# Fitting a nanobody to the helices and tail of Cas2

The site on this target, the CRISPR-associated endoribonuclease Cas2 from Actinomycetota, posed a problem of mixed chemistry. Its helices carried tryptophans and a methionine among acidic and basic side chains, with a largely nonpolar C-terminal tail nearby. A binder had to cover the greasy parts without leaving a buried charge unpaired.

Target sequence: MRTRYLLCYDVRDASRLRRTAKVAETWGYRLQYSIFICDLSAMERAWLERSLREVLDLGADYAVLVDLGPPGRSSAGRITWVSGSARLPAPGEATVV

Starting nanobody (VHH): QVQLQQSGGGLVQAGGSLRLSCAASGRTSSIKIAGWFRQAPGKEREFVGGIYRSTGLTTYADSVRGRFTISRDDAKATVYLQMNSLKPEDTAVYYCATYGAVYDGGGRTYESIWGQGTQVTVSS

Backbone model:
């Protein structure tokens, strides 16, 4: 059973940013430069969180996971597009690329 | 598309060492990450450690950090878990898992693939 998360991070160092992006790309679908949709089970979420802690500078960088609920119509309804719209990945597309 | 065969495990005295293996076959080039999980009797399955193919980054649960080491042999498509300084609380069934591509009639999808599990028992 998976929950859809919005992963957002802010990393200022170029090397850490590259490593953070590689971790995020493993688990999710990129919406923006540092914003991903990740469909994760509890164990996959824990793995992602530990991986991020290994590559981030915990005193300088931040990353958040926002719970969007089950993948599909419920999670899409929690997103309001102020400008434009992007195609959200179908269930399953946002886990591993 | 990807099949996992685990080997290793068994009974060992506290302070001892074991090495677990997880060999992948099939479309192994699609594997992006591999990891180890364990489940003790009466407990939920928990993360032990993992390795990312593209970066070589390893991660470990706090309870095993410094004692367990993950390595890989890309030529054999095999990931290893070297367990040192084993404690009775390390007793569990150990599972390897990978993320890989799964192809269906409409295109490419992704899922986790799990090994069959290997019992590790650490006696005091």
């Amino acid at each position: 059973m998976r929950t859809r998360y919005l992963l957002c991070y802010d990393v200022r160092d170029a090397s850490r940013l590259r490593r953070t992006a590689k971790v995020a790309e493993t688990w999710g679908y990129r919406l923006q430069y540092s914003i991903f949709i990740c469909d994760l089970s509890a164990m996959e979420r824990a793995w992602l969180e530990r991986s991020l802690r290994e590559v981030l500078d915990l005193g300088a960088d931040y990353a958040v996971l926002v719970d969007l609920g089950p993948p599909g119509r419920s999670s899409a309804g929690r997103i309001t597009w102020v400008s434009g719209s992007a195609r959200l990945p179908a269930p399953g597309e946002a886990t591993v690329v | 598309q990807v099949q996992l065969q685990q080997s290793g495990g068994g009974l060992v005295q506290a302070g001892g060492s074991l090495r677990l293996s997880c060999a992948a076959s099939g479309r192994t080039s699609s594997i992006k990450i591999a990891g180890w999980f364990r489940q003790a009797p009466g407990k939920e399955r928990e993360f032990v450690g993992g390795i990312y193919r593209s970066t070589g980054l390893t991660t470990y649960a706090d309870s095993v950090r410094g004692r367990f080491t993950i390595s890989r042999d890309d030529a054999k498509a095999t990931v290893y878990l070297q367990m040192n300084s084993l404690k009775p609380e390390d007793t569990a069934v150990y599972y390897c898992a990978t993320y890989g591509a799964v192809y269906d009639g409409g295109g490419r999808t992704y899922e986790s693939i799990w090994g069959q599990g290997t019992q590790v028992t650490v006696s005091s």

All structures and binding changes described here were computed, not measured in a laboratory. Residues are numbered sequentially along each chain rather than by an antibody scheme. Substitutions always refer to the binder, and each trial was built on and compared with the incumbent, the best design up to that point.

## Around the target's tryptophans

The first trial combined G35R in CDR1 with Y99W in CDR3. G35 had grazed target W47, while Y99 had rested on target W27 and E44. The binder bearing both was predicted to underperform the incumbent. It had no reliable pose, and although either larger side chain could have crowded the interface, their effects could not be separated.

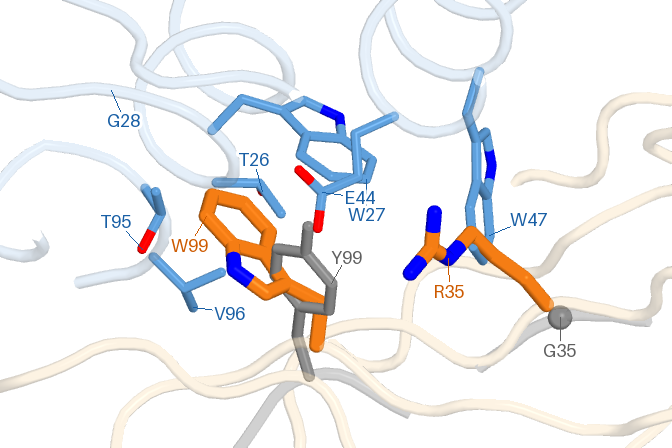
Y99W and G35R overlaid on the earlier pose near target W27, E44 and W47, with old side chains gray, new ones orange and target residues blue. These views use one predicted model apiece and draw its polar contacts as dashes; the text follows the consensus of the predictions, so the two can differ.

Next came Y52M in CDR2, where the tyrosine had packed against target T26 and S51 and hydrogen-bonded to W27 and S51. As a result, predicted affinity was lost, and the binder could not be placed with confidence. Methionine has neither the ring nor the hydroxyl, so either may have been missed.

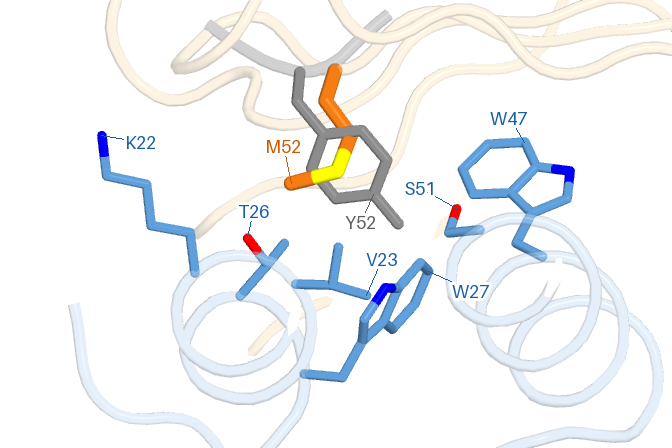
Y52M beside target T26, W27 and S51.

G35Q was then paired with Y110F, at a CDR3 tyrosine that had leaned on target V96. Once these were in the sequence, expected affinity was lower. With no dependable pose, neither the added bulk at 35 nor the missing hydroxyl at 110 could be singled out.

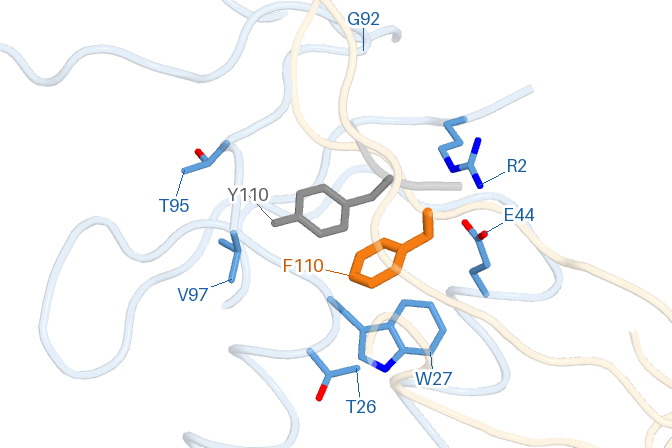
Y110F with target T26, W27, T95 and V97.

Y99K put a flexible cation in place of the ring lying on target W27 and E44. This binder was predicted to perform like the incumbent, which was kept. The lysine formed a salt bridge with target E44 but approached the positive target R2, and binder W114 lost contact with target M43. The new ion pair perhaps only offset those costs and the lost ring packing.

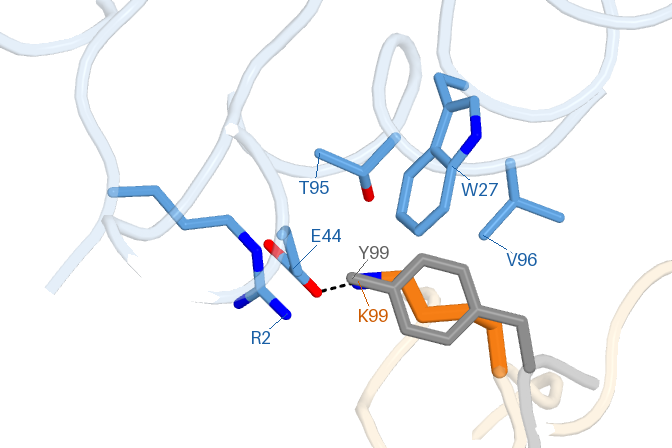
Y99K among target R2, W27 and E44.

S112D changed a CDR3 serine that had brushed target R2 and E44. Modelled affinity fell, and no convincing pose emerged. Repulsion between the new carboxylate and target E44 was a plausible cause.

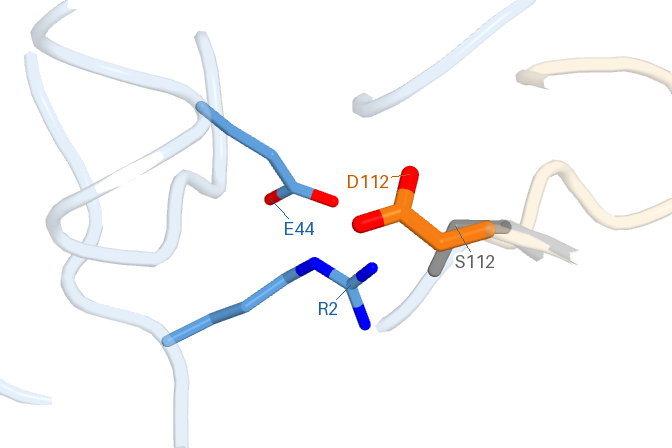
S112D overlaid on the earlier pose, near target R2 and E44.

I33A shortened a CDR1 side chain that had pressed on target T26, W27 and W47. With alanine in place, predicted affinity was far higher, and this design became the incumbent. A33 touched only target W47, while binder Y52 gained packing on target W27 and binder Y110 left target V96. The branched isoleucine had probably kept its neighbors from settling, a reminder that more contact does not always mean a better fit.

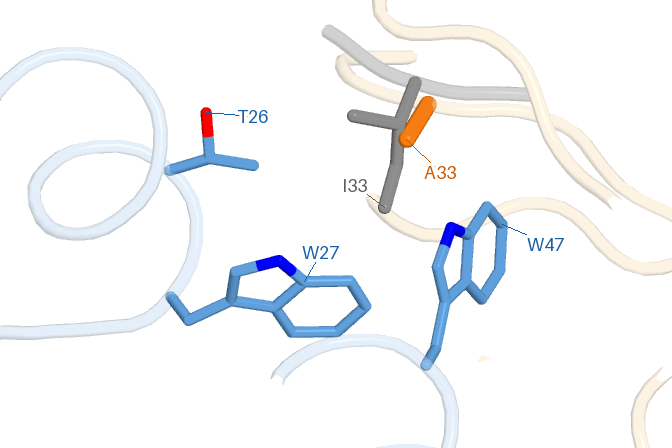
I33A facing target T26, W27 and W47.

## The flanking helix and the tail

T59R replaced a CDR2 threonine seated against target R50, S51 and E54. The resulting binder was predicted to fall far short of the incumbent, and its placement was uncertain. Although target E54 offered an opposite charge, arginine was probably too long for this spot and may have been repelled by target R50.

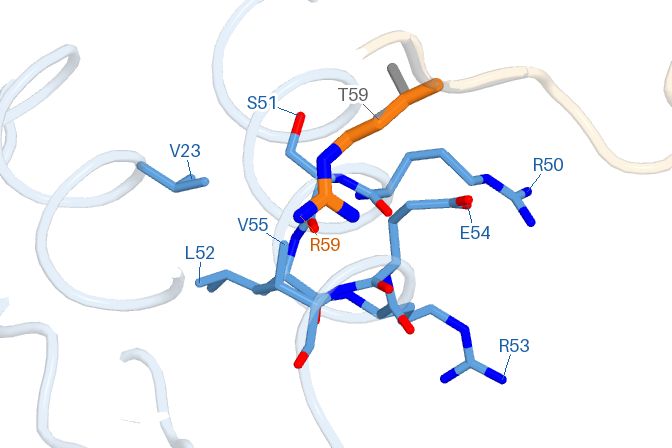
T59R overlaid on the earlier pose, near target R50, S51 and E54.

A97G removed a methyl group at the base of CDR3 that had scarcely reached target W47. Predicted affinity was neither gained nor lost, so the alanine stayed. Glycine made the same marginal contact, suggesting that the methyl contributed little.

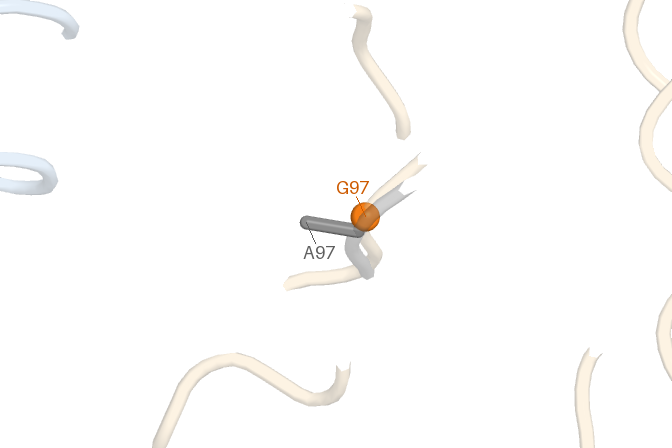
A97G, with no target residue close enough to be drawn.

G107R added a long side chain at a CDR3 position with no consistent target contact. Once it was in the sequence, expected affinity was higher, and the substitution was carried forward. The arginine hydrogen-bonded to the backbone of target P91, apparently extending the interface along the tail.

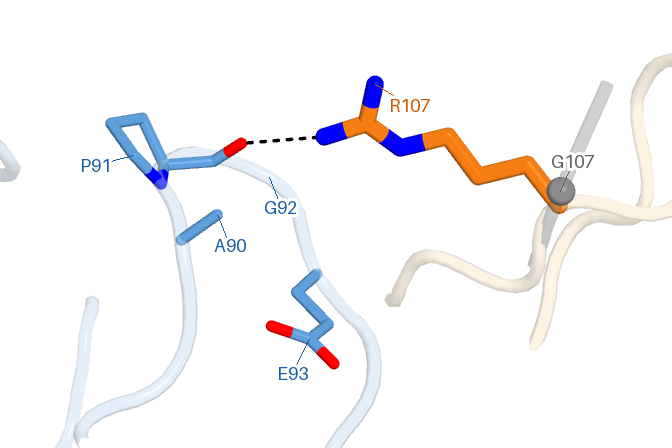
G107R alongside target A90, P91, G92 and E93.

Y99R revisited the tyrosine, which now lay on target T26, W27 and E44. The binder bearing it was predicted to outperform the incumbent and took its place. Arginine formed a salt bridge with target E44, hydrogen-bonded to the backbone of T26 and W27, and packed on both and on W47. Binder T59 also gained a hydrogen bond to the backbone of target R50, although binder R107 lost its bond to target P91.

Like the earlier lysine, arginine sat near target R2. Its flat guanidinium group may have paid for that by combining charge with ring-like packing, though lysine had been tried in a different background.

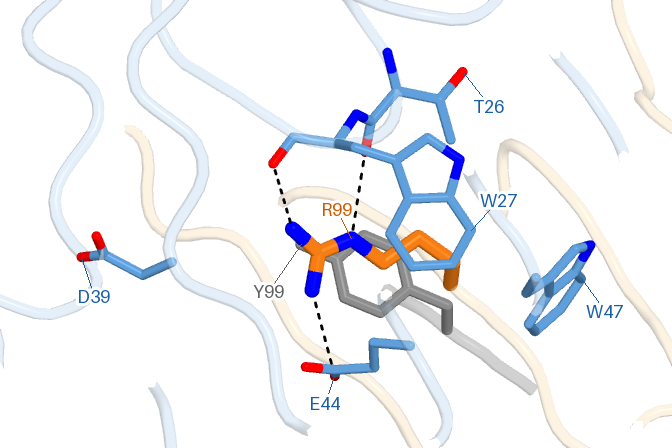
Y99R among target T26, W27, E44 and W47.

Y103W and Y110L arrived together in CDR3. Y103 had no lasting target contact, whereas Y110 had by now packed on target T26, G28 and A94 and hydrogen-bonded to the backbone of E25 and G28. As a result of the pair, predicted affinity was gained, and both were retained. W103 still made no steady contact. L110 gave up the tyrosine's hydrogen bonds but added packing on target W27 and a backbone-to-backbone bond with G92. That made leucine the more visible explanation, but neither substitution was tested alone.

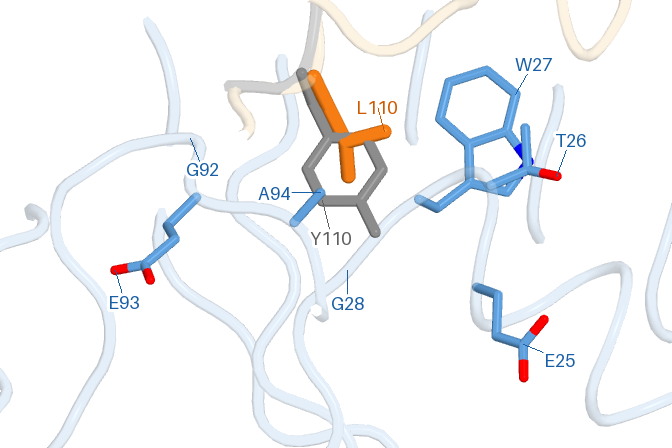
Y110L between target T26, W27, G28, G92 and A94.

## CDR1 against the central tryptophan

A33K lengthened the alanine that sat on target W47. With lysine there, expected affinity was far lower. It reached target T26 and W27, as isoleucine once had, and hydrogen-bonded to the T26 backbone. Binder R99 lost its own bond to that backbone, and binder T59 lost its bonds to target R50 and E54. New bonds elsewhere evidently did not compensate, and bulk at 33 again seemed to disturb the neighbors.

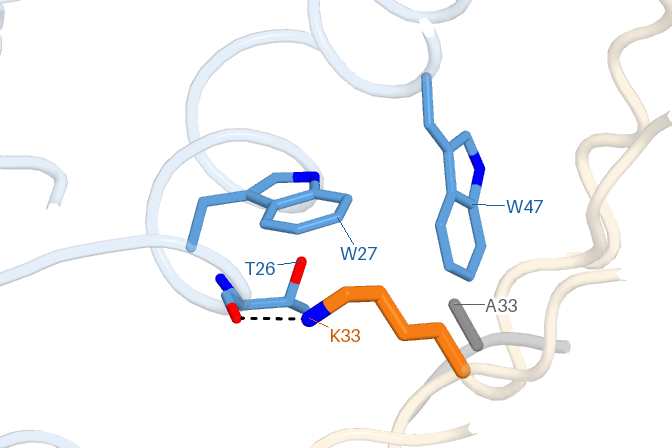
A33K facing target T26, W27 and W47.

G35E placed an acid where glycine had barely met target W47. This binder was predicted to underperform the incumbent by a wide margin and had no trustworthy pose. Burying a charge was probably costly, but since variants with positive and neutral side chains here had also fared worse, lack of room was the simpler inference.

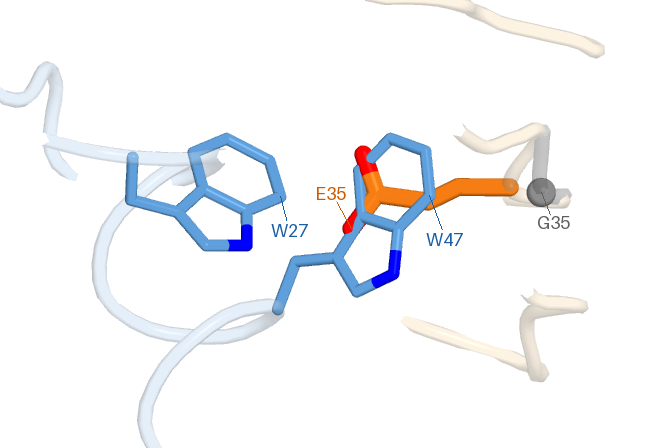
G35E overlaid on the earlier pose, near target W27 and W47.

## CDR2 across the helices

L57R in CDR2 was combined with T109D in CDR3. L57 had covered target E54 and V55, and T109 had touched target G92. A great deal of predicted affinity was lost. R57 lay against the like-charged target R19, D109 shifted to target A94, and binder T55 and T59 lost their packing on target K22 and hydrogen bonds to R50 and E54, respectively. Charge repulsion was a reasonable suspect, though the aspartate may have contributed.

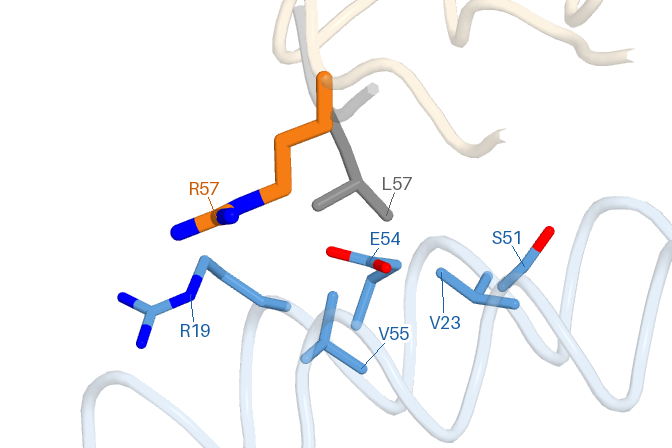
L57R near target R19, E54 and V55.

Y52I came with L110N. Y52 had packed on target V23, T26 and S51 and hydrogen-bonded to W27 and S51, while L110 had covered target T26, W27, G28 and A94. Once both were introduced, modelled affinity was much lower. I52 merely touched target W27, N110 kept only target A94 and the backbone bond to G92, and binder T59 again lost its hydrogen bonds. Either shrunken contact patch could have been responsible.

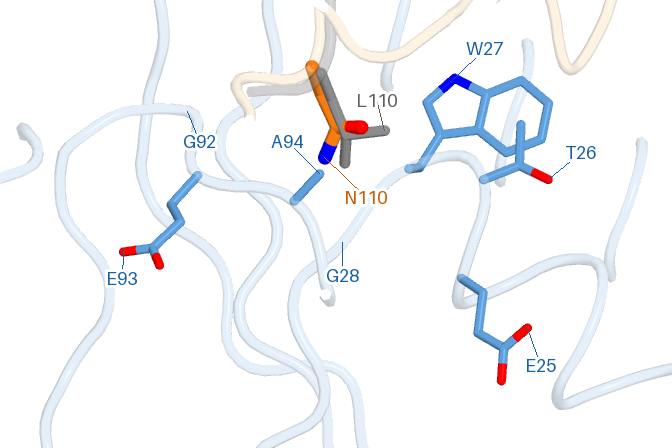
L110N between target T26, W27, G92 and A94.

Y52R alone replaced the same tyrosine, with its packing and its bonds to target W27 and S51. The binder bearing it was predicted to trail the incumbent badly. Arginine kept contact with target V23 but bonded instead to T26 and the K22 backbone, and binder T55, T59 and R107 each lost packing. As with methionine and isoleucine, the likely deficit was a rigid ring holding a hydroxyl in place.

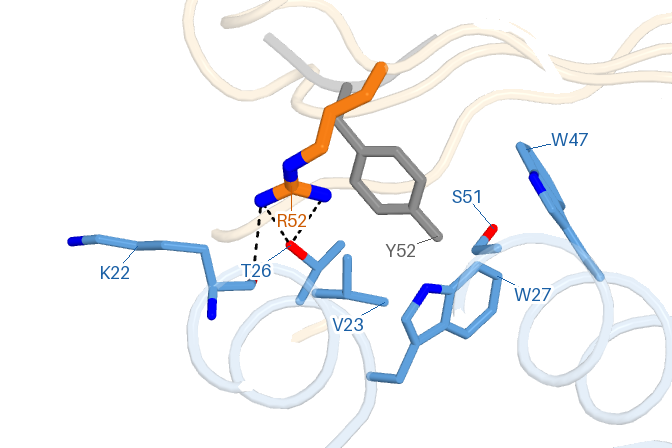
Y52R among target K22, V23, T26, W27 and S51.

L57I moved the branch point of the side chain lying on target E54 and V55. Predicted affinity was essentially unchanged, and leucine was kept. Isoleucine held on to target V55 and traded E54 for R19, suggesting that either aliphatic shape would serve.

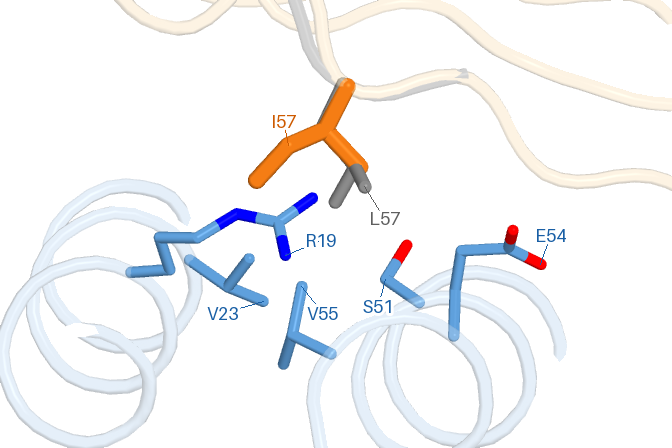
L57I near target R19, E54 and V55.

## What the target asked of a binder

The best design carried I33A, Y99R, Y103W, G107R and Y110L. It was predicted to bind far better than the starting nanobody, with a confidently modelled interface.

Final sequence: QVQLQQSGGGLVQAGGSLRLSCAASGRTSSIKAAGWFRQAPGKEREFVGGIYRSTGLTTYADSVRGRFTISRDDAKATVYLQMNSLKPEDTAVYYCATRGAVWDGGRRTLESIWGQGTQVTVSS

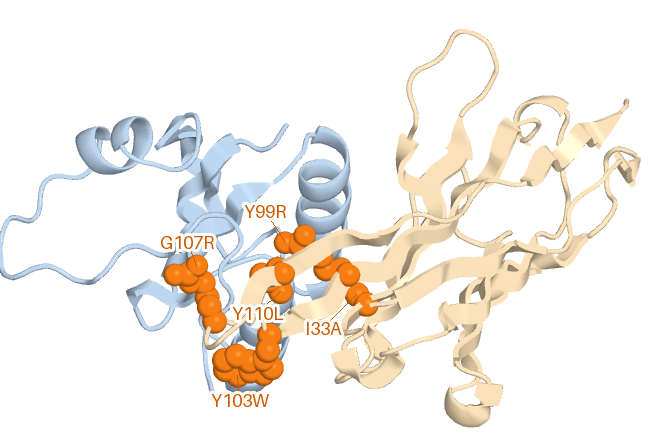
The whole final complex, with the target pale blue, the binder pale orange and side chains that differ from the start as orange spheres.

The predictions favored leaving room for target W27 and W47, with alanine at binder position 33 and glycine at 35. Around them, they favored tyrosine at 52 to bond with target W27 and S51, and arginine at 99 to pair with target E44 while packing on W27. Compact threonine suited 59, and an aliphatic residue suited 57. Toward the tail, arginine helped at 107, and leucine fitted at 110, though its benefit was never separated from that of W103.

The untested framework completed the modelled interface: binder F37, R45, F47 and W114 covered the patch around target M43 and W47, while binder D62 and R65 paired with target R50 and E54.

The predictions argued against bulk at binder positions 33, 35 and 59, replacing Y52, an acid at 112 beside target E44 and, less certainly, a positive charge at 57 near target R19.